User: What surface does this nanobody cover on its target, an Acidilobus endonuclease?

Target: MGVSRFHARLQYIVASYLKEKGYSVDVERCVDGIHHADVYADNGKETVIVEVETGYVPPIFIERAEEYLWARTIVKTIKYACLASEFYIATPSYVKMAVPSILLEPTDSYDEVLNASRLVGLYFGERWAEETLKRVHECRLTGLMLVNISRRGVKVLKGRELEALTTFNV

Starting nanobody: QVQLVESGGGLVQAGGSLRLSCAASGSNLSLYYYGWYRQAPGKQRDFLAVIFPSGSTFYADSVKGRFTISRDNAKNTAYLQMNSLKVEDTAVYYCAAIGFTPNLERYWGQGTQVTVSS

Structure prediction before any mutation:
Amino acid sequence: MGVSRFHARLQYIVASYLKEKGYSVDVERCVDGIHHADVYADNGKETVIVEVETGYVPPIFIERAEEYLWARTIVKTIKYACLASEFYIATPSYVKMAVPSILLEPTDSYDEVLNASRLVGLYFGERWAEETLKRVHECRLTGLMLVNISRRGVKVLKGRELEALTTFNV
Amino acid sequence: QVQLVESGGGLVQAGGSLRLSCAASGSNLSLYYYGWYRQAPGKQRDFLAVIFPSGSTFYADSVKGRFTISRDNAKNTAYLQMNSLKVEDTAVYYCAAIGFTPNLERYWGQGTQVTVSS
């Protein structure tokens, strides 16, 4: 499995939730010949990808942790969102997520997109900075899955509920 | 200290072409983005184009197909080729160099005037 025990536990809670909703579910599925989605679900009409976010930040970025996680959310969305009908980030219910507003609604502001690209480039390199500039308006975050680990439950936040979480601007 | 100097602006008739240059000095900027922006009187600065160290490019919709950004790392210089100019392209044009350093440094030129007459 190439992921931490904690990451794997979140994956299986999400997978169980989606199976109960009538999906056939794979974990760590190769979706484009290169990248492995944490959870891939298919019910014959729609496909779903869910990527787990534990909130881990490398120690060298700890003083800029919010900015790093913000940029990581963009990279995950660009990597996976267009490969399924819906794309979610799953995180423990106690982790505060700041959702990049550019993943929820298109923006007219090139400065906003360029600033997001620069931050992605700082943490994840030029390739992902370029992908952000070119593709961010095509790639949507459908929602968050808040995971209660002790009860093994999932709460889905979409639409207006996500708007309350867009607190970080670059 | 890094300095950026734009040149190549001037008066041109609608439908014409100009080529802007942005000469960098004080440091080797081969690992920086170069960007072009413009600002018309009384308006906010508009993004036009960016070129990555790799040579990959990205353009604002308003100039895509008419403007071409390029770079010559040996000369520490970026260029903006502007074709099919319109009166609405009249502005001061600014070059920017943008680093991937942790401090997110951005350097600006002083600008060069482009005036498009009908």

Reply: It covers a mostly helical surface running from target Tyr110 to Lys134, plus the loop residue Arg64. Numbering is sequential along each chain, rather than following an antibody scheme. All structures and binding outcomes here are computational estimates, not measurements. Each variant is built on and compared with the best design so far, called the reference.

User: In CDR2, binder Phe52 rests against target Glu126, Ala129, Glu130 and Leu133, while binder Ser56 hydrogen-bonds to Glu130. Is predicted binding stronger or weaker with F52W/S56G?

Reply: Much weaker, with no reliable bound pose. Tryptophan may crowd the helix, and glycine lacks the bonding hydroxyl, but their effects cannot be separated.

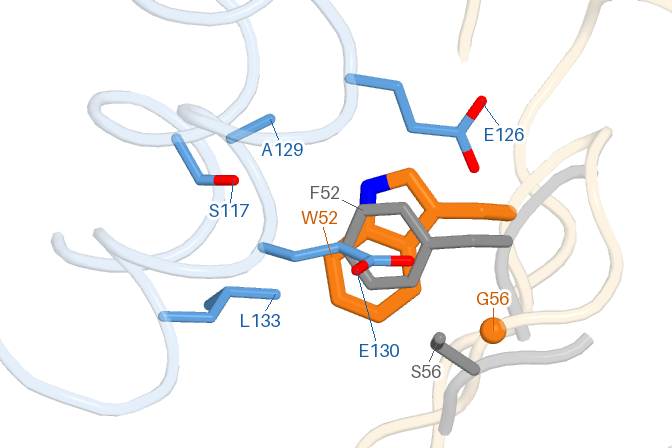
F52W/S56G near target Glu126, Glu130 and Leu133, with old side chains gray, new ones orange and target residues blue. Dashes in these pictures mark polar contacts in a single prediction; a bond that most other predictions lack is treated as absent in the text.

User: In CDR3, binder Thr101 only grazes target Leu122. Tell me what T101D does to predicted affinity.

Reply: It raises it greatly, and this variant becomes the reference. Asp101 forms a salt bridge with target Arg64, makes a backbone hydrogen bond to Arg118 and rests against Leu122. Binder Tyr33, Gly99 and Pro102 gain contacts with Arg118, though Pro102 loses its backbone bond to Arg64. The new charge pair probably helps seat the whole loop.

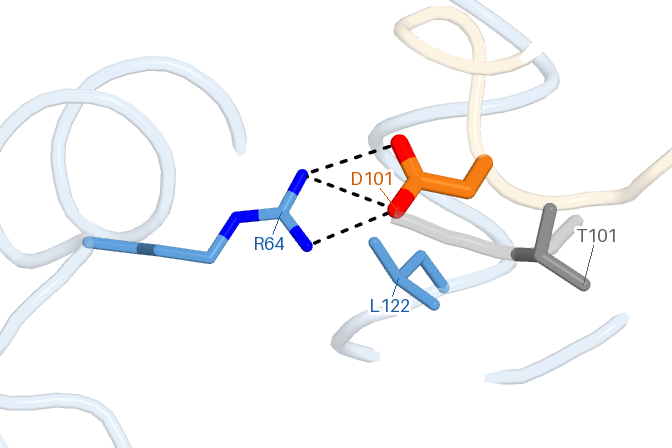
T101D near target Arg64 and Leu122, with the old binder overlaid on the new pose.

User: Binder Arg106, in CDR3, now makes a salt bridge with target Asp111 and a hydrogen bond to Asn115, but lies near the similarly charged Arg118. Would R106Y disrupt binding?

Reply: Yes, predicted binding weakens. Tyr106 leans on Arg118 but loses both polar links. Elsewhere, binder Leu104 gains a backbone bond to Arg118, and binder Asn103 loses its hydrogen bond to target Glu67. Arginine's partners apparently outweigh the nearby repulsion.

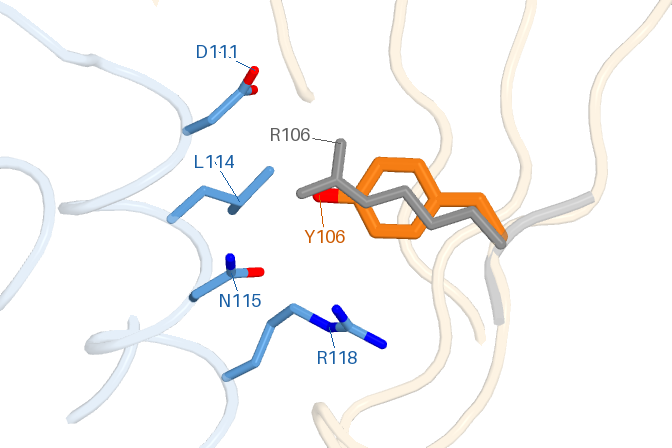
R106Y beside target Asp111, Asn115 and Arg118.

User: N103S/R106Y replaces the binder's partner for target Glu67 as well as its partner for Asp111 and Asn115. Would this variant lose grip?

Reply: Yes, its grip is expected to loosen. Ser103 only brushes target Arg64, while Tyr106 and binder Leu104 again engage Arg118. The decline resembles that of R106Y alone, suggesting that losing arginine is the main cost.

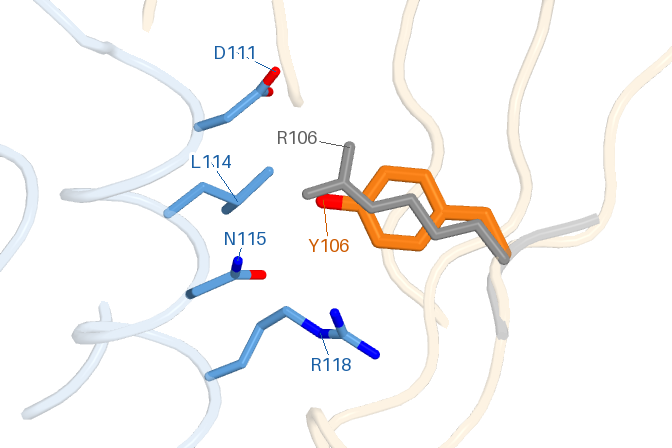
The R106Y replacement near target Asp111, Leu114, Asn115 and Arg118.

User: In CDR3, binder Phe100 lightly touches target Arg118, Leu119 and Leu122, and binder Pro102 sits against Arg118 and Leu119. Is F100L/P102A a gain-of-affinity change?

Reply: No, predicted affinity falls sharply. Leu100 makes only glancing contact, and Ala102 retains just Leu119. Binder Phe47 gains contact with target Leu114, while the bond to Glu67 disappears. Smaller side chains and a looser loop may both contribute.

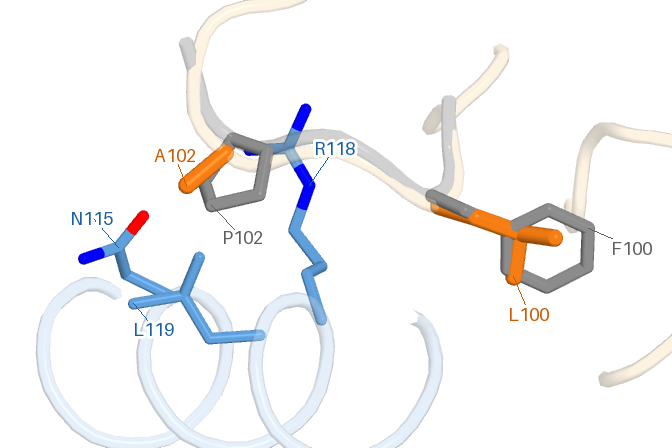
F100L/P102A near target Asn115, Arg118 and Leu119.

User: Binder Tyr33, in CDR1, lies against target Leu114 and Arg118, and binder Ser56 bonds to Glu130. Pick the word for Y33L/S56R: stronger or weaker?

Reply: Weaker by a wide margin in the prediction, with no dependable pose. Lost aromatic packing or a bulky arginine in serine's place could be responsible.

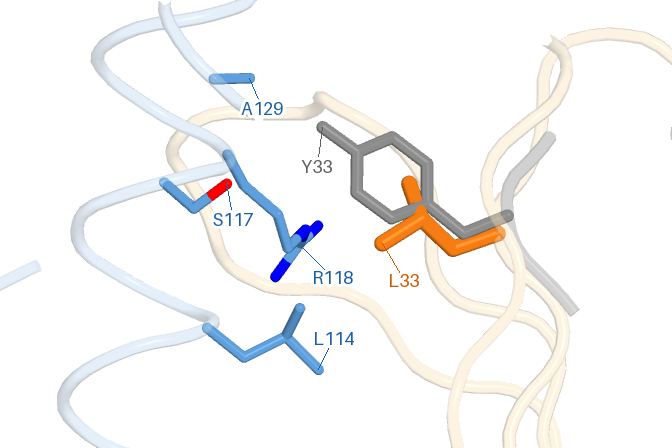
Y33L near target Leu114, Ser117 and Arg118.

User: Binder Phe58, in CDR2, nestles against target Tyr110, Leu133 and Lys134. What does F58K do to affinity?

Reply: It lowers predicted affinity greatly and leaves the binder's placement uncertain. Lysine probably suits this site poorly, removing a ring from nonpolar neighbors and bringing positive charge near Lys134.

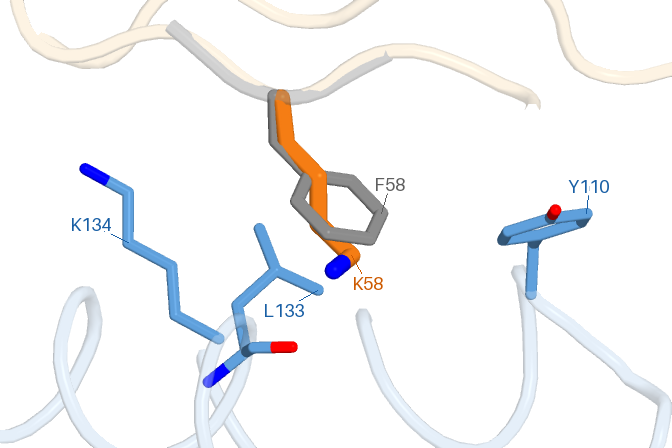
F58K overlaid on the reference pose, near target Tyr110, Leu133 and Lys134.

User: Would R106N, a shorter polar replacement for the binder arginine linked to target Asp111 and Asn115, disrupt binding?

Reply: Yes, modelled binding suffers badly. Asn106 hydrogen-bonds to target Arg118, but both original links go, as does binder Asn103's bond to Glu67. A neutral amide apparently cannot stand in for the salt bridge.

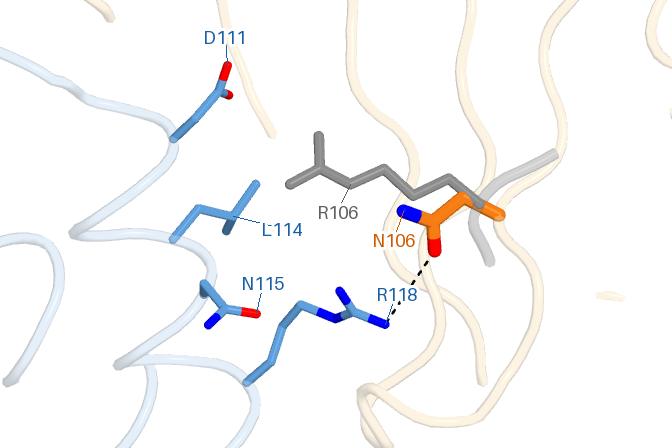
R106N beside target Asp111, Asn115 and Arg118.

User: If R106H put histidine in place of that same partner of target Asp111 and Asn115, would the binder lose grip?

Reply: Yes, its predicted grip loosens greatly, and no trustworthy pose emerges. Histidine is shorter and mostly uncharged, so it probably cannot pair with Asp111 as arginine does.

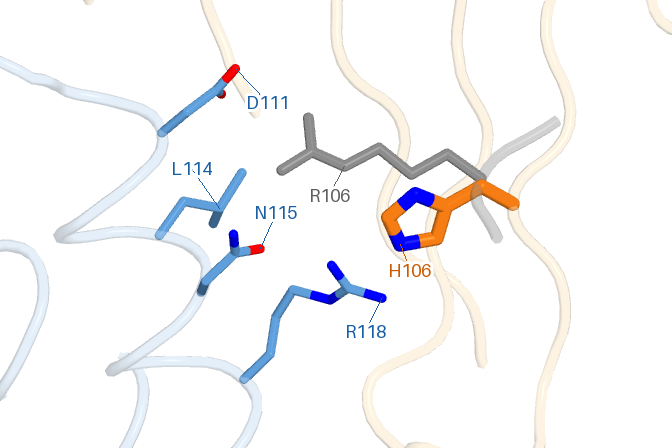
R106H overlaid on the reference pose, near target Asp111, Asn115 and Arg118.

User: Binder Leu31, in CDR1, has no consistent target contact, and binder Phe100 skims target Arg118, Leu119 and Leu122. Does L31N/F100Y gain affinity?

Reply: Yes, predicted affinity improves, and both replacements join T101D in the reference. Tyr100 settles against target Arg118, Gly121 and Leu122 and hydrogen-bonds to Glu126. Asn31 still makes no lasting contact, so tyrosine's added hydroxyl is a plausible explanation, though neither replacement is tested alone.

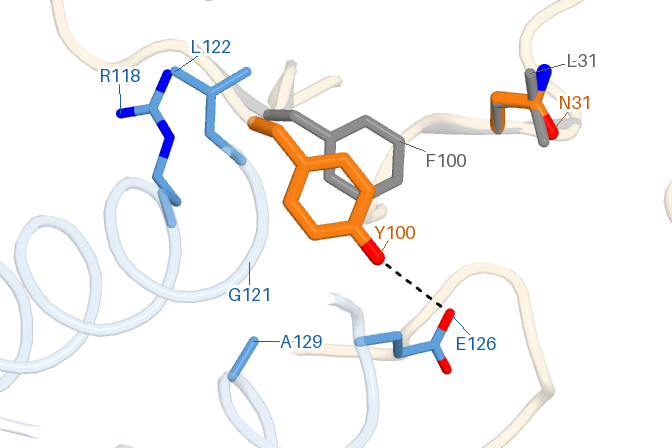
L31N/F100Y with target Arg118, Gly121, Leu122 and Glu126.

User: Binder Asn103 hydrogen-bonds to target Glu67. Is binding stronger or weaker with N103S alone?

Reply: Neither; it is predicted to be about equal, so the reference stays. Ser103 gives up the bond and just grazes target Arg64, which suggests that the Glu67 link contributes little.

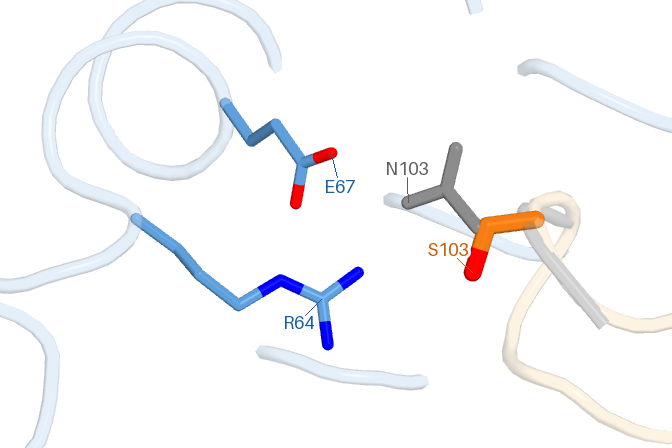
N103S near target Arg64 and Glu67.

User: Binder Pro102 now rests against target Asn115, Arg118 and Leu119. Tell me what P102I does to affinity.

Reply: It lowers computed affinity steeply, leaving no convincing pose. Proline's compact ring restricts the backbone and may hold CDR3 in a shape that fits this helix.

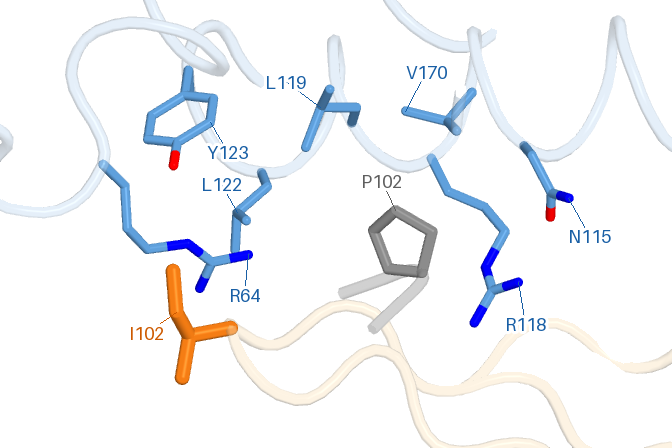
P102I overlaid on the reference pose, near target Asn115, Arg118, Leu119 and Leu122.

User: P102I/R106Y replaces both that proline and the binder arginine paired with target Asp111. Would it disrupt binding?

Reply: Yes, severely, according to the prediction, and the pose is again unresolved. Each replacement is unfavorable alone, and there is no sign that one compensates for the other.

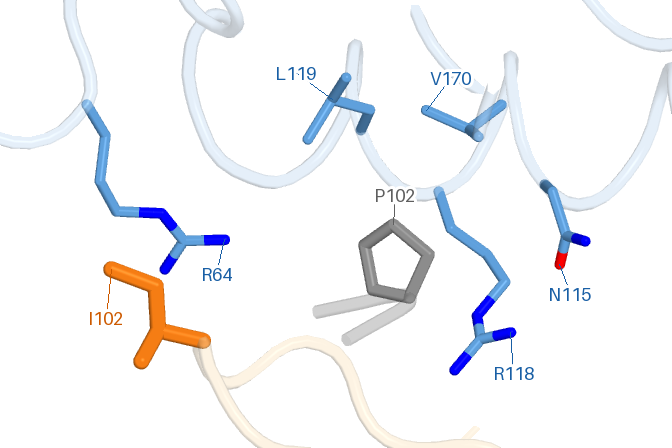
The P102I replacement overlaid on the reference pose, near target Arg64, Asn115, Arg118 and Leu119.

User: Binder Glu105, in CDR3, has no persistent target contact. Would the E105P variant lose grip?

Reply: Yes, its grip is expected to loosen. Pro105 has no regular partner either, so contacts do not explain the result. Proline may constrain the loop unfavorably here.

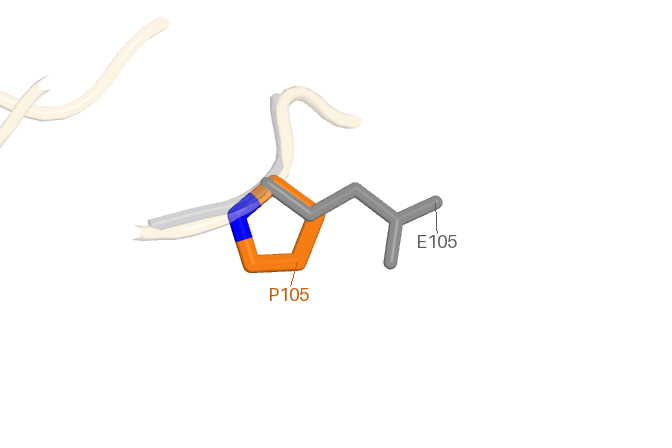
E105P, with no target residue close enough to be drawn.

User: R106W puts a large ring where the binder's arginine engages target Asp111 and Asn115. Is it a gain-of-affinity replacement?

Reply: No, it greatly reduces predicted affinity. Trp106 lies against target Leu114 and Arg118, while binder Pro102 loses contact with Arg118 and binder Asn103 loses Glu67. The new packing apparently cannot repay the loss of arginine's polar links.

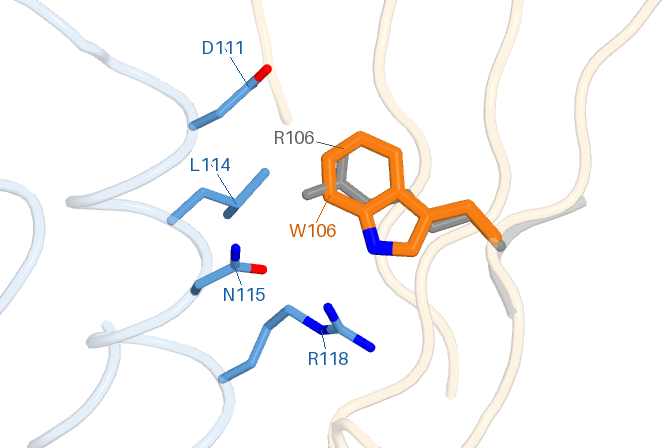
R106W beside target Asp111, Leu114, Asn115 and Arg118.

User: Binder Tyr100 covers target Arg118, Gly121 and Leu122 and bonds to Glu126. Is binding stronger or weaker with Y100D?

Reply: Far weaker, as modelled. Asp100 merely brushes Arg118 and Leu122. It probably suffers both from losing the ring and from bringing negative charge toward Glu126.

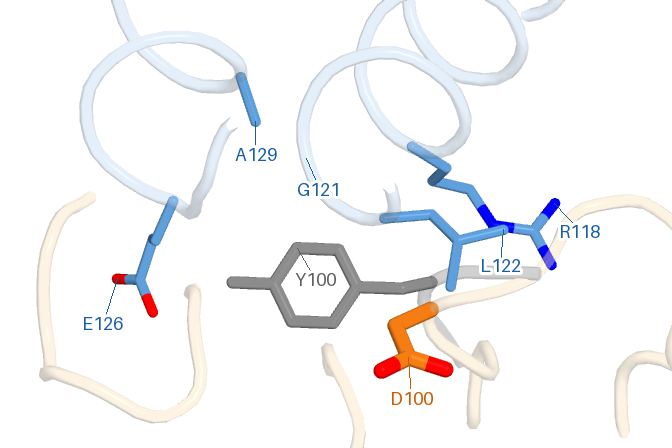
Y100D near target Arg118, Gly121, Leu122 and Glu126.

User: Which design comes out best overall?

Reply: The L31N/F100Y/T101D variant, which has a confidently modelled interface and is predicted to bind far better than the starting nanobody.

Final sequence: QVQLVESGGGLVQAGGSLRLSCAASGSNLSNYYYGWYRQAPGKQRDFLAVIFPSGSTFYADSVKGRFTISRDNAKNTAYLQMNSLKVEDTAVYYCAAIGYDPNLERYWGQGTQVTVSS

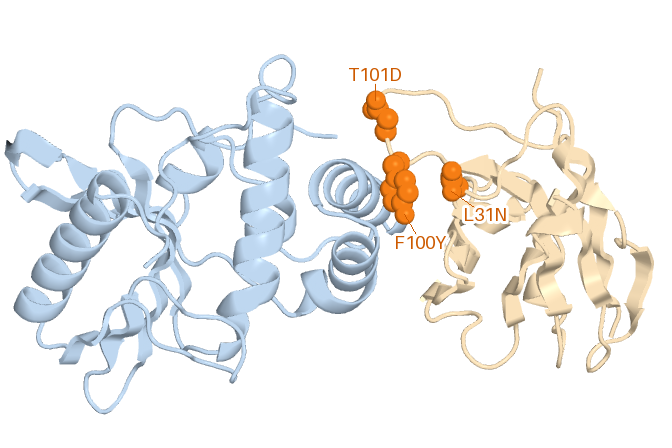
The final complex, with the target pale blue, the binder pale orange and side chains that differ from the start as orange spheres.

User: What does this target want from a binder?

Reply: The predictions favor a CDR3 fitted around target Arg118. That means binder tyrosine at 100 for packing and a bond to target Glu126, aspartate at 101 facing target Arg64, proline at 102 against the helix, and arginine at 106 reaching target Asp111 and Asn115. Binder position 103 tolerates serine.

They also favor keeping the ring of binder Phe58 against target Tyr110 and Leu133. The binder's aromatic Tyr33 and Phe52 and small, polar Ser56 look worth preserving too, although that evidence comes only from paired replacements.

Within the binder, the predictions argue against aspartate at 100, lysine at 58, isoleucine at 102, proline at 105, and trading Arg106 for an aromatic or shorter neutral side chain.